# Nanobody substitutions at a helical site on a DUF721 protein

The target, a DUF721 domain-containing protein from Sunxiuqinia: MRRSNTQKLSDILKDYIEENRLGKKLTEVDLIASWEKVVGPMIAKYTESLRINNGTLFVKSSSPALRSELVMMKEQLKARLNEQAGEDIIKEIIFR

The starting nanobody: QVQLQESGGGLVQPGGSLRLSCAASGSFSSIPFMGWYRQAPGKQREQVATIFSRGNTLYADSVKGRFTISRDNAKNTVYLQMNSLKPEDTAVYYCNATYIDGSDRLQDSWGQGTQVTVSS

Structure prediction before any mutation:
């Protein structure tokens, strides 16, 4: 059963505080997990690094062919990853 | 929404071959990549092969050289040709598609699975 629309204010404040204090590191961990969930473990295996800095997600891949495929769906990947995070933390994705 | 229908599983002897098919139907804008996962009893589901709409492919090391994934974009169908089958290939094989829906969003769909059994 989903939580009702009557979520308590303390729960909202707790989520906000954790996001702003611990969420940056937890967001990176969640983002790595979300990347694998979105693209699958095989594409994730060919991903050498994932780093986020000032809203820009840097994706380094060991496969040039894979990079070219992922670039074509960049905006959909961004939207899906932000959806997984529950907020618009990714403003841009750069594939290198 | 995309529905996936697998076929082609069965029982085969070691060294044998099978060809799996998976047809996608329903409402979508495009299907950037499709592929196959497998899960043996008591094990984690693992990705076997992926093919992109432009024809690029990725394979798990355990199947490389033995399995070939291919795709018919006109029929929205993916195929897995499995040659030189081993008992270790015994699993339920699941088709997966990552697609872009009518609202330009990335979604997944999964098939029901088809059993492949490699046994002497």
């Amino acid at each position: 059963m989903r939580r009702s629309n009557t979520q308590k204010l303390s729960d909202i404040l707790k989520d906000y505080i954790e996001e702003n204090r611990l969420g940056k590191k937890l967001t990176e961990v969640d983002l790595i997990a979300s990347w694998e969930k979105v693209v699958g473990p095989m594409i994730a295996k060919y991903t050498e690094s994932l780093r986020i800095n000032n809203g820009t997600l840097f994706v380094k891949s060991s496969s040039p062919a894979l990079r070219s495929e992922l670039v074509m769906m960049k905006e959909q990947l961004k939207a899906r990853l932000n959806e997984q995070a529950g907020e618009d933390i990714i403003k841009e994705i750069i594939f290198r | 929404q995309v529905q996936l229908q697998e076929s082609g599983g069965g029982l085969v002897q070691p060294g044998g071959s099978l060809r799996l098919s998976c047809a996608a139907s329903g409402s979508f804008s495009s299907i950037p990549f499709m592929g196959w996962y497998r899960q043996a009893p008591g094990k984690q589901r693992e990705q076997v092969a992926t093919i992109f709409s432009r024809g690029n492919t990725l394979y798990a090391d355990s199947v490389k050289g033995r399995f070939t994934i291919s795709r018919d974009n006109a029929k929205n169908t993916v195929y897995l040709q499995m040659n030189s089958l081993k008992p270790e290939d015994t699993a339920v094989y699941y088709c997966n598609a990552t697609y872009i829906d009518g609202s330009d969003r990335l979604q997944d769909s999964w098939g029901q699975g088809t059993q492949v059994t490699v046994s002497s």

The site was largely helical, spanning target residues Val38 to Tyr46 and Ala65 to Arg80, with hydrophobic side chains bordered by polar ones such as Lys45, Glu69 and Gln76. The nanobody met it with all three CDRs and part of its framework. Numbering runs sequentially along each chain rather than by an antibody scheme.

Every structure and effect here was computed, and nothing was measured. Each mutant was compared with its parent, the best design up to that point.

## CDR3 and the target surface from Glu69 to Arg80

With histidine in place of Thr98 in CDR3, the target was predicted to be engaged far worse than by the starting design. The threonine had made no steady target contact, yet the mutant could not be docked reliably, so the contacts offered no explanation.

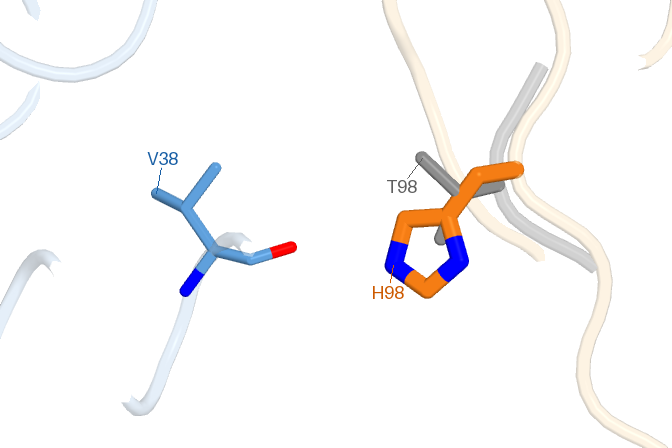
Histidine in place of Thr98 near target Val38, with the old side chain gray, the new one orange and target residues blue. In every panel, a dashed line is a polar contact in that particular model; some don't hold up in repeat predictions, and the text doesn't count them.

The next mutant had tryptophan in place of Pro32 and histidine in place of Arg54, and modelled binding was essentially unaffected. Proline had touched target Met73, while tryptophan also reached Glu69, Leu70 and Leu77. His54 hydrogen-bonded to target Glu69, where arginine had rested, and lay against Met72. Binder Ile100 and Leu106 picked up Met73 as Phe33 lost it, so the new contacts may partly have displaced old ones. The parent stayed.

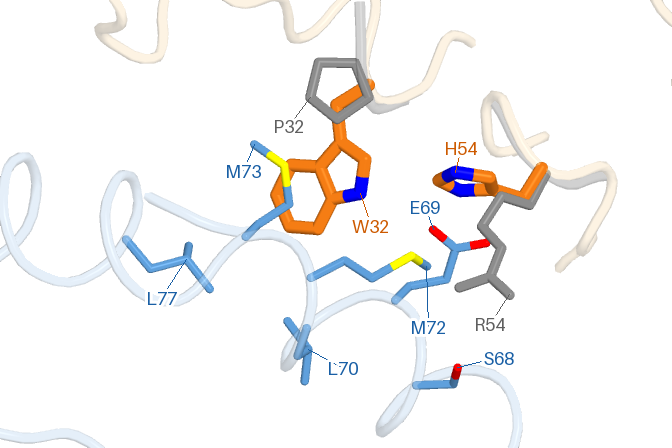
Tryptophan in place of Pro32 and histidine in place of Arg54, with target Glu69, Leu70, Met72, Met73 and Leu77.

For tyrosine in place of both Phe52 and Leu106, expected binding was much weaker than the parent's. Phe52 had sat against target Ile43, Leu66 and Glu69, and Leu106 against Gln76, Leu77 and Arg80. No dependable complex emerged, and this mutant could not separate the two effects.

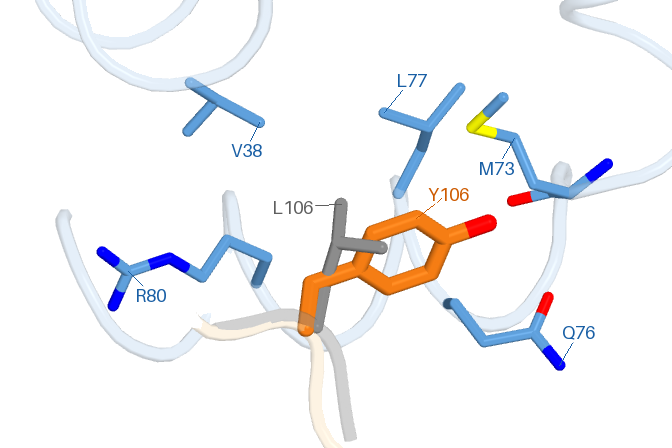
Tyrosine in place of Leu106 among target Val38, Met73, Gln76, Leu77 and Arg80.

The form with only tyrosine in place of Leu106 was predicted to grip the target far less tightly. Its position on the target was again uncertain. This substitution was therefore enough to cause a large loss in the starting design, perhaps because the loop, as it then stood, could not seat a ring where leucine had been.

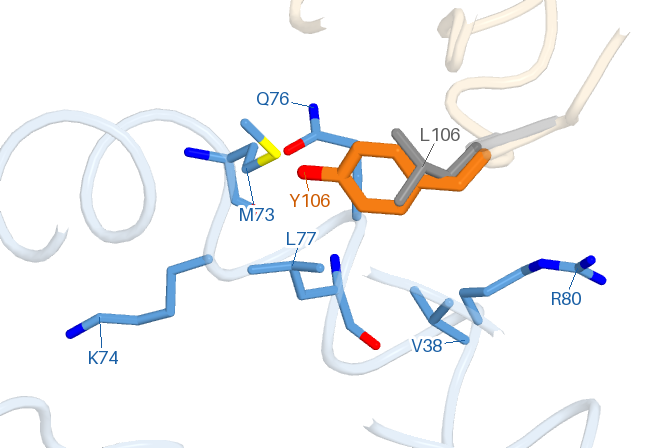
Tyrosine in place of Leu106, with target Val38, Met73, Lys74, Gln76, Leu77 and Arg80.

## CDR2 and the patch around target Ile43 and Leu66

With tyrosine in place of Phe52 and asparagine in place of Ile100, the target was expected to be held much more weakly. No convincing binding mode was found. A hydroxyl could be costly to bury near target Ile43 and Leu66, and asparagine would remove a hydrophobic side chain from beside target Gln76, but neither was tested alone.

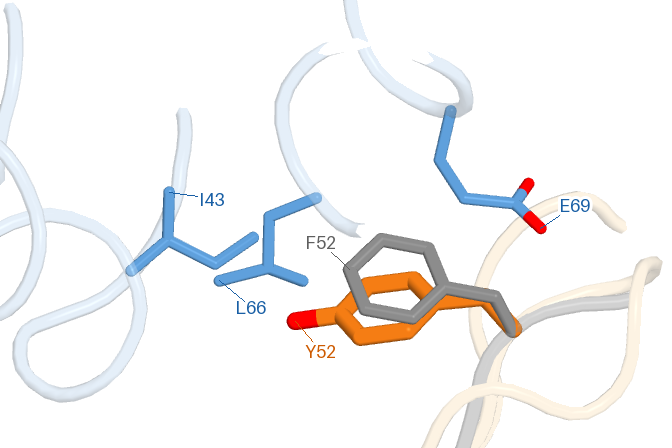
Tyrosine in place of Phe52 beside target Ile43, Leu66 and Glu69.

Tyrosine in place of Leu58 left the nanobody a far weaker predicted binder. Leucine had nestled against target Met42, Ile43 and Tyr46. Tyrosine kept Met42 and Tyr46 but missed Ile43, and binder Asn56 stopped packing against target Glu69. The larger, flat ring probably fitted poorly and disturbed its CDR2 neighbors.

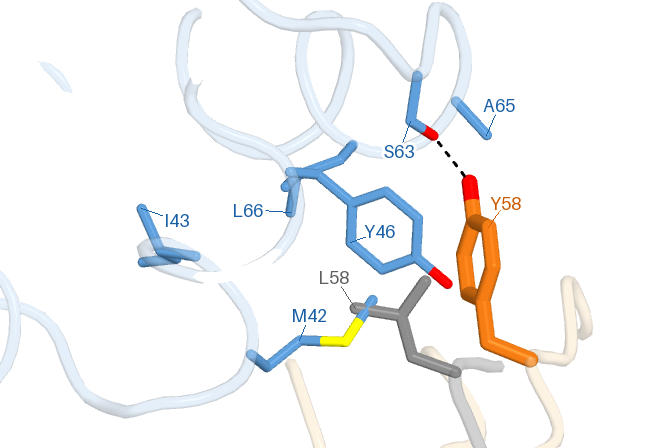
Tyrosine in place of Leu58, with target Met42, Ile43, Tyr46 and Leu66.

With methionine in place of Phe33, alanine in place of Arg54, isoleucine in place of Tyr59 and threonine in place of Leu106, modelled engagement was far worse. The nanobody docked differently. Phe33 had covered target Val39, Ile43 and Met73, whereas Met33 met Glu69, and the other new side chains only grazed the target. Trimming several contacting residues at once plausibly removed what had fixed the orientation.

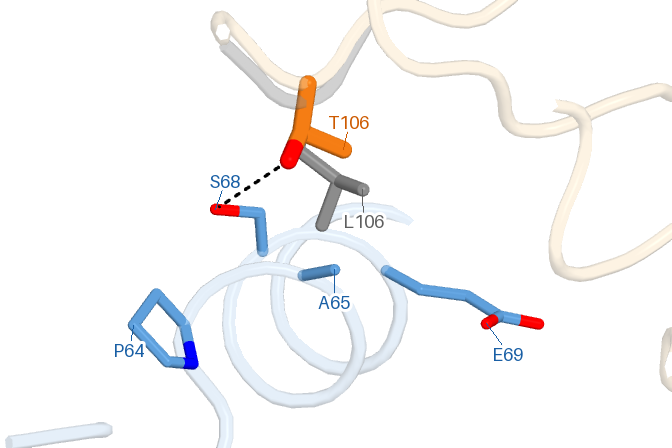
Threonine in place of Leu106, with target Pro64, Ala65, Ser68 and Glu69.

Next came leucine in place of Asn56, which enhanced predicted binding. Asparagine had leaned on target Glu69 and hydrogen-bonded to it, while leucine settled against target Ala65 and Leu66. An exposed hydrogen bond competes with water and often earns little, so covering nonpolar surface was probably the better trade. This mutant became the parent.

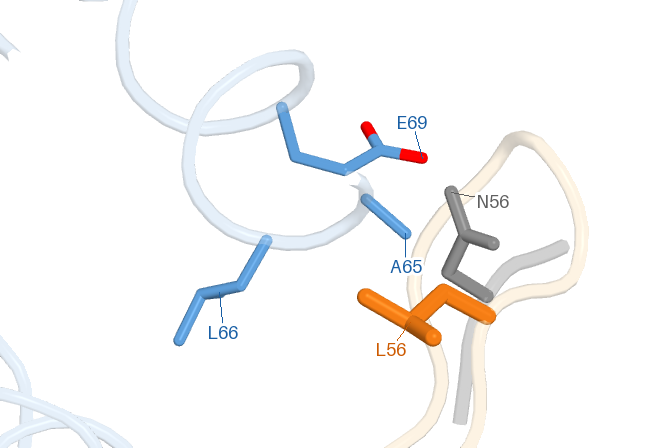
Leucine in place of Asn56 near target Ala65, Leu66 and Glu69.

## Target Val38 and Met42, and the loops facing them

For isoleucine in place of Thr50 together with lysine in place of Asp108, expected binding was stronger than the parent's. Threonine had only brushed target Met42, but isoleucine, also beta-branched and wholly nonpolar, pressed against Met42 and Ile43. Aspartate had skimmed target Arg80, whereas lysine lay on Val38 and hydrogen-bonded to its backbone. Binder Arg54 also gained a hydrogen bond to target Ser68 and a salt bridge with Glu69. Either substitution could have driven the gain, and both were carried forward.

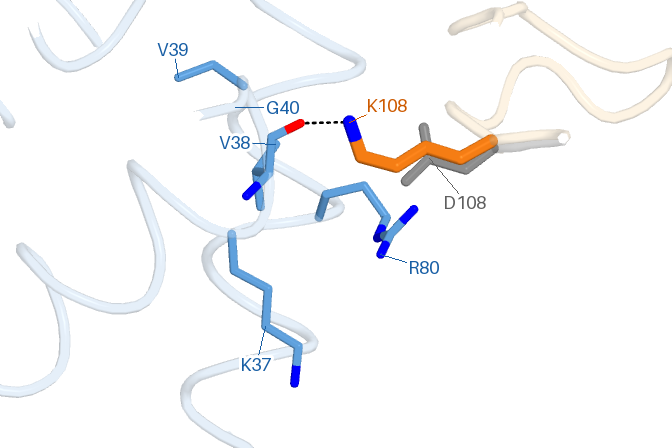
Lysine in place of Asp108, with target Lys37 to Gly40 and Arg80.

The form with asparagine in place of Phe52, tyrosine in place of Arg54, aspartate in place of Ile100 and glutamate in place of Lys108 had a far looser predicted grip. It found no well-defined position on the target. The substitutions removed the ring against target Ile43 and Leu66, the charge paired with Glu69, the hydrophobic side chain beside Gln76 and the hydrogen-bond donor at Val38. Any of these might have contributed.

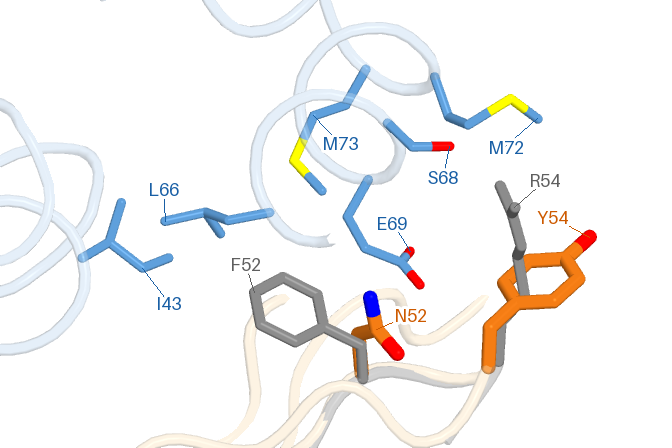
Tyrosine in place of Arg54 and asparagine in place of Phe52, with target Ile43, Leu66, Ser68 and Glu69.

With arginine in place of Pro32, histidine in place of Thr98, tyrosine in place of Leu106 and threonine in place of Lys108, the target was expected to be held more tightly. Arg32 kept proline's contact with target Met73. His98, unlike threonine, reached the target, lying on Val39 and hydrogen-bonding to the Val38 backbone. Leu106 had touched target Gln76 and made a backbone hydrogen bond to Arg80. Tyr106 spread across Val38, Met73, Gln76, Leu77 and Arg80, and also hydrogen-bonded to the Val38 backbone. Thr108 gave up lysine's contacts there.

His98 and Tyr106 had each been very damaging alone in the starting design, so their effects evidently depended on context. They may have needed each other, the short side chain at 108 or the earlier CDR2 changes. All four substitutions passed into the new parent.

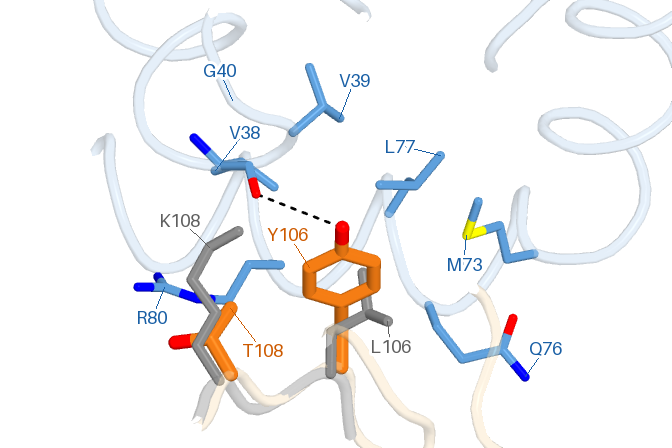
Tyrosine in place of Leu106 and threonine in place of Lys108, with target Val38, Met73, Gln76, Leu77 and Arg80.

## The rim and neighboring contacts, from target Met42 to Arg80

Serine in place of Asp104 left the nanobody an about equally good predicted binder. Serine kept the hydrogen bond to target Gln76 without aspartate's packing against it, suggesting that neither that packing nor the charge mattered much. The parent was retained.

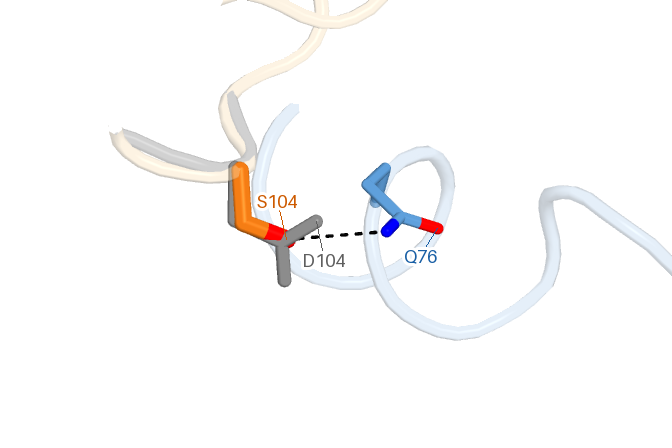
Serine in place of Asp104 beside target Gln76.

With leucine in place of Tyr59, the target was engaged about as well as by the parent in the model. Both side chains merely grazed target Met42, so there was probably little to gain or lose. Tyr59 stayed.

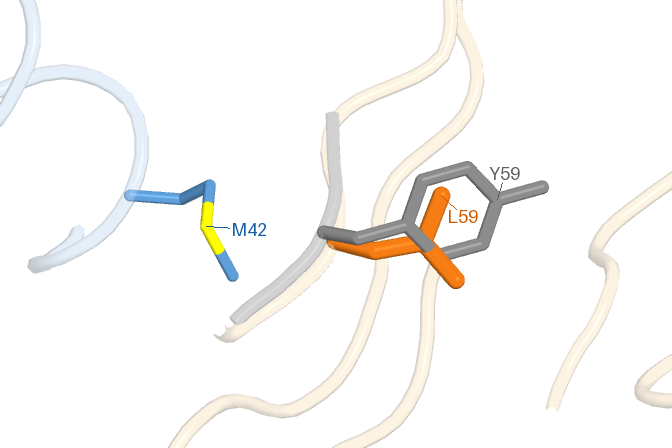
Leucine in place of Tyr59 near target Met42.

Another mutant carried leucine in place of Phe33 and histidine in place of Tyr59, and predicted binding was greatly diminished. Phenylalanine had bridged target Ile43 and Met73, whereas leucine hardly reached Ile43. Binder His98 also lost its hydrogen bond to the target Val38 backbone. His59 skimmed target Met42 just as tyrosine had, making the missing ring at 33 the likelier cause, though it was not isolated.

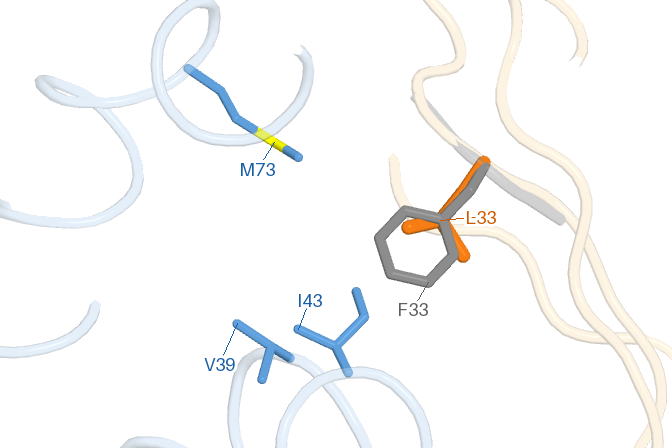
Leucine in place of Phe33 among target Val39, Ile43 and Met73.

For glutamate in place of Asp104, expected binding was on par with the parent's. Like serine, glutamate preserved the hydrogen bond to target Gln76 but not the packing, so side-chain length seemed unimportant. Asp104 remained.

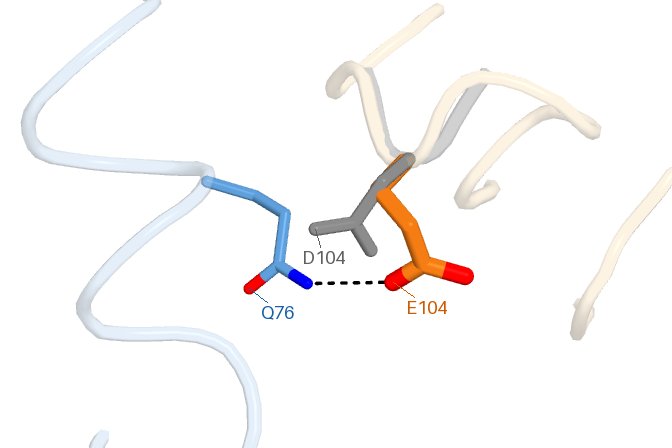
Glutamate in place of Asp104 beside target Gln76.

The form with leucine in place of Ile50, serine in place of Arg54, phenylalanine in place of Tyr59 and arginine in place of Tyr106 was predicted to grip far less tightly. Leu50 kept target Met42 but lost Ile43. Ser54 offered a hydrogen bond to target Glu69 instead of arginine's salt bridge and contacts with Ser68 and Met72, while Phe59 still only brushed Met42. Of tyrosine's broad footprint, Arg106 retained just target Gln76, and it brought a positive charge close to Arg80.

Farther away, binder Tyr37 left target Pro41, binder Gln47 and His98 lost their hydrogen bonds to the target backbone, and binder Lys64 approached the like-charged target Lys45. Lost packing and repulsion probably acted together.

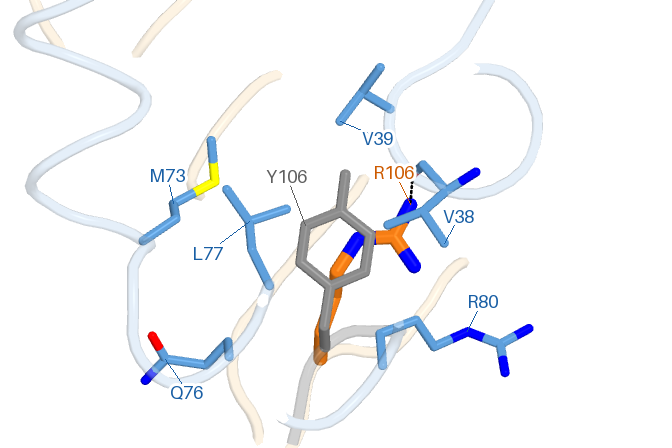
Arginine in place of Tyr106, with target Val38, Met73, Gln76, Leu77 and Arg80.

With valine in place of Tyr59, the target was expected to be held about equally tightly. The marginal contact with target Met42 persisted, again suggesting a tolerant position. The parent was kept.

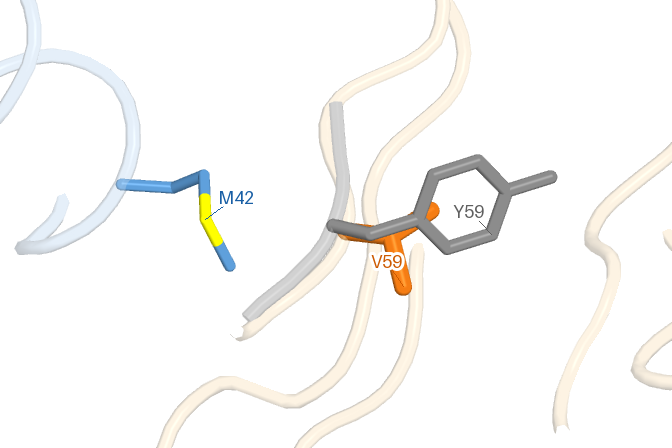
Valine in place of Tyr59 near target Met42.

Lysine in place of Arg54 left predicted affinity about the same. Lysine lay along target Glu69 and Met72 without arginine's salt bridge to Glu69 or hydrogen bond to Ser68. Those polar links therefore appeared dispensable, at least with a long, positive side chain present. Arg54 stayed.

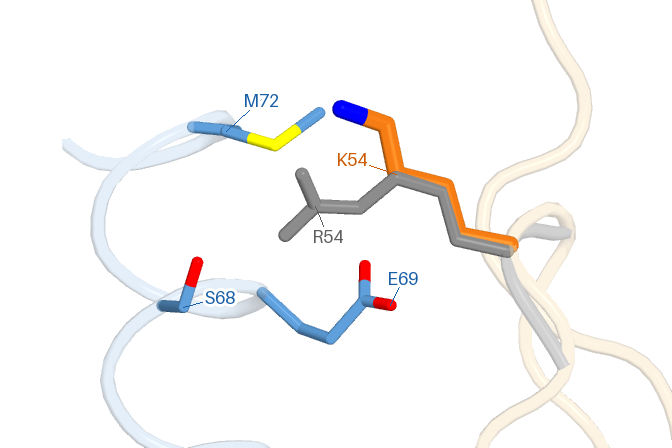
Lysine in place of Arg54, with target Ser68, Glu69 and Met72.

## The whole interface

The best design carried Arg32, Ile50, Leu56, His98, Tyr106 and Thr108. It was predicted to bind far better than the starting nanobody, with a confidently modelled interface.

Its sequence: QVQLQESGGGLVQPGGSLRLSCAASGSFSSIRFMGWYRQAPGKQREQVAIIFSRGLTLYADSVKGRFTISRDNAKNTVYLQMNSLKPEDTAVYYCNAHYIDGSDRYQTSWGQGTQVTVSS

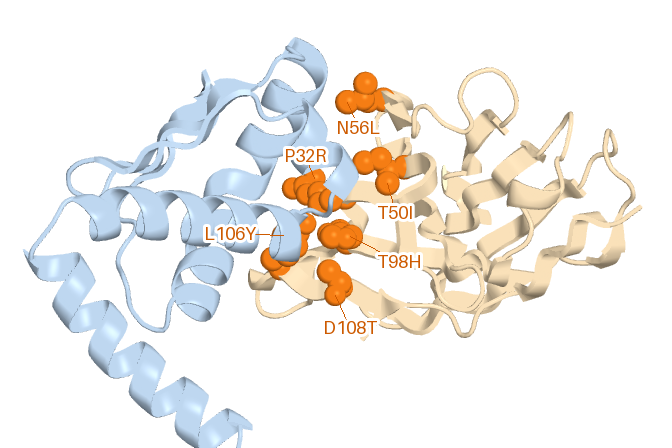
The final complex, with the target pale blue, the binder pale orange and side chains that differ from the start as orange spheres.

The predictions favored broad hydrophobic coverage of target Met42, Ile43, Ala65, Leu66 and Met73. That meant phenylalanine at binder positions 33 and 52, isoleucine at 50, and leucine at 56 and 58. Of these, only positions 56 and 58 were tested singly. Binder Tyr37, Gln47 and Asp61 supplied framework contacts with target Pro41, Met42 and Lys45, and were never varied.

In CDR3, the predictions favored His98 and Tyr106 hydrogen-bonding to the target Val38 backbone, with the tyrosine ring extending to Leu77 and Arg80, but only as part of the combination that included Arg32 and Thr108. The rim was more forgiving: binder position 54 accepted arginine or lysine, 59 accepted tyrosine, leucine or valine, and 104 accepted aspartate, serine or glutamate as a partner for target Gln76.

The models argued against tyrosine at binder position 58 and, less certainly because other substitutions came along, against giving up the ring at 33, adding polarity at 52 or 100, or placing a positive charge at 106 beside target Arg80.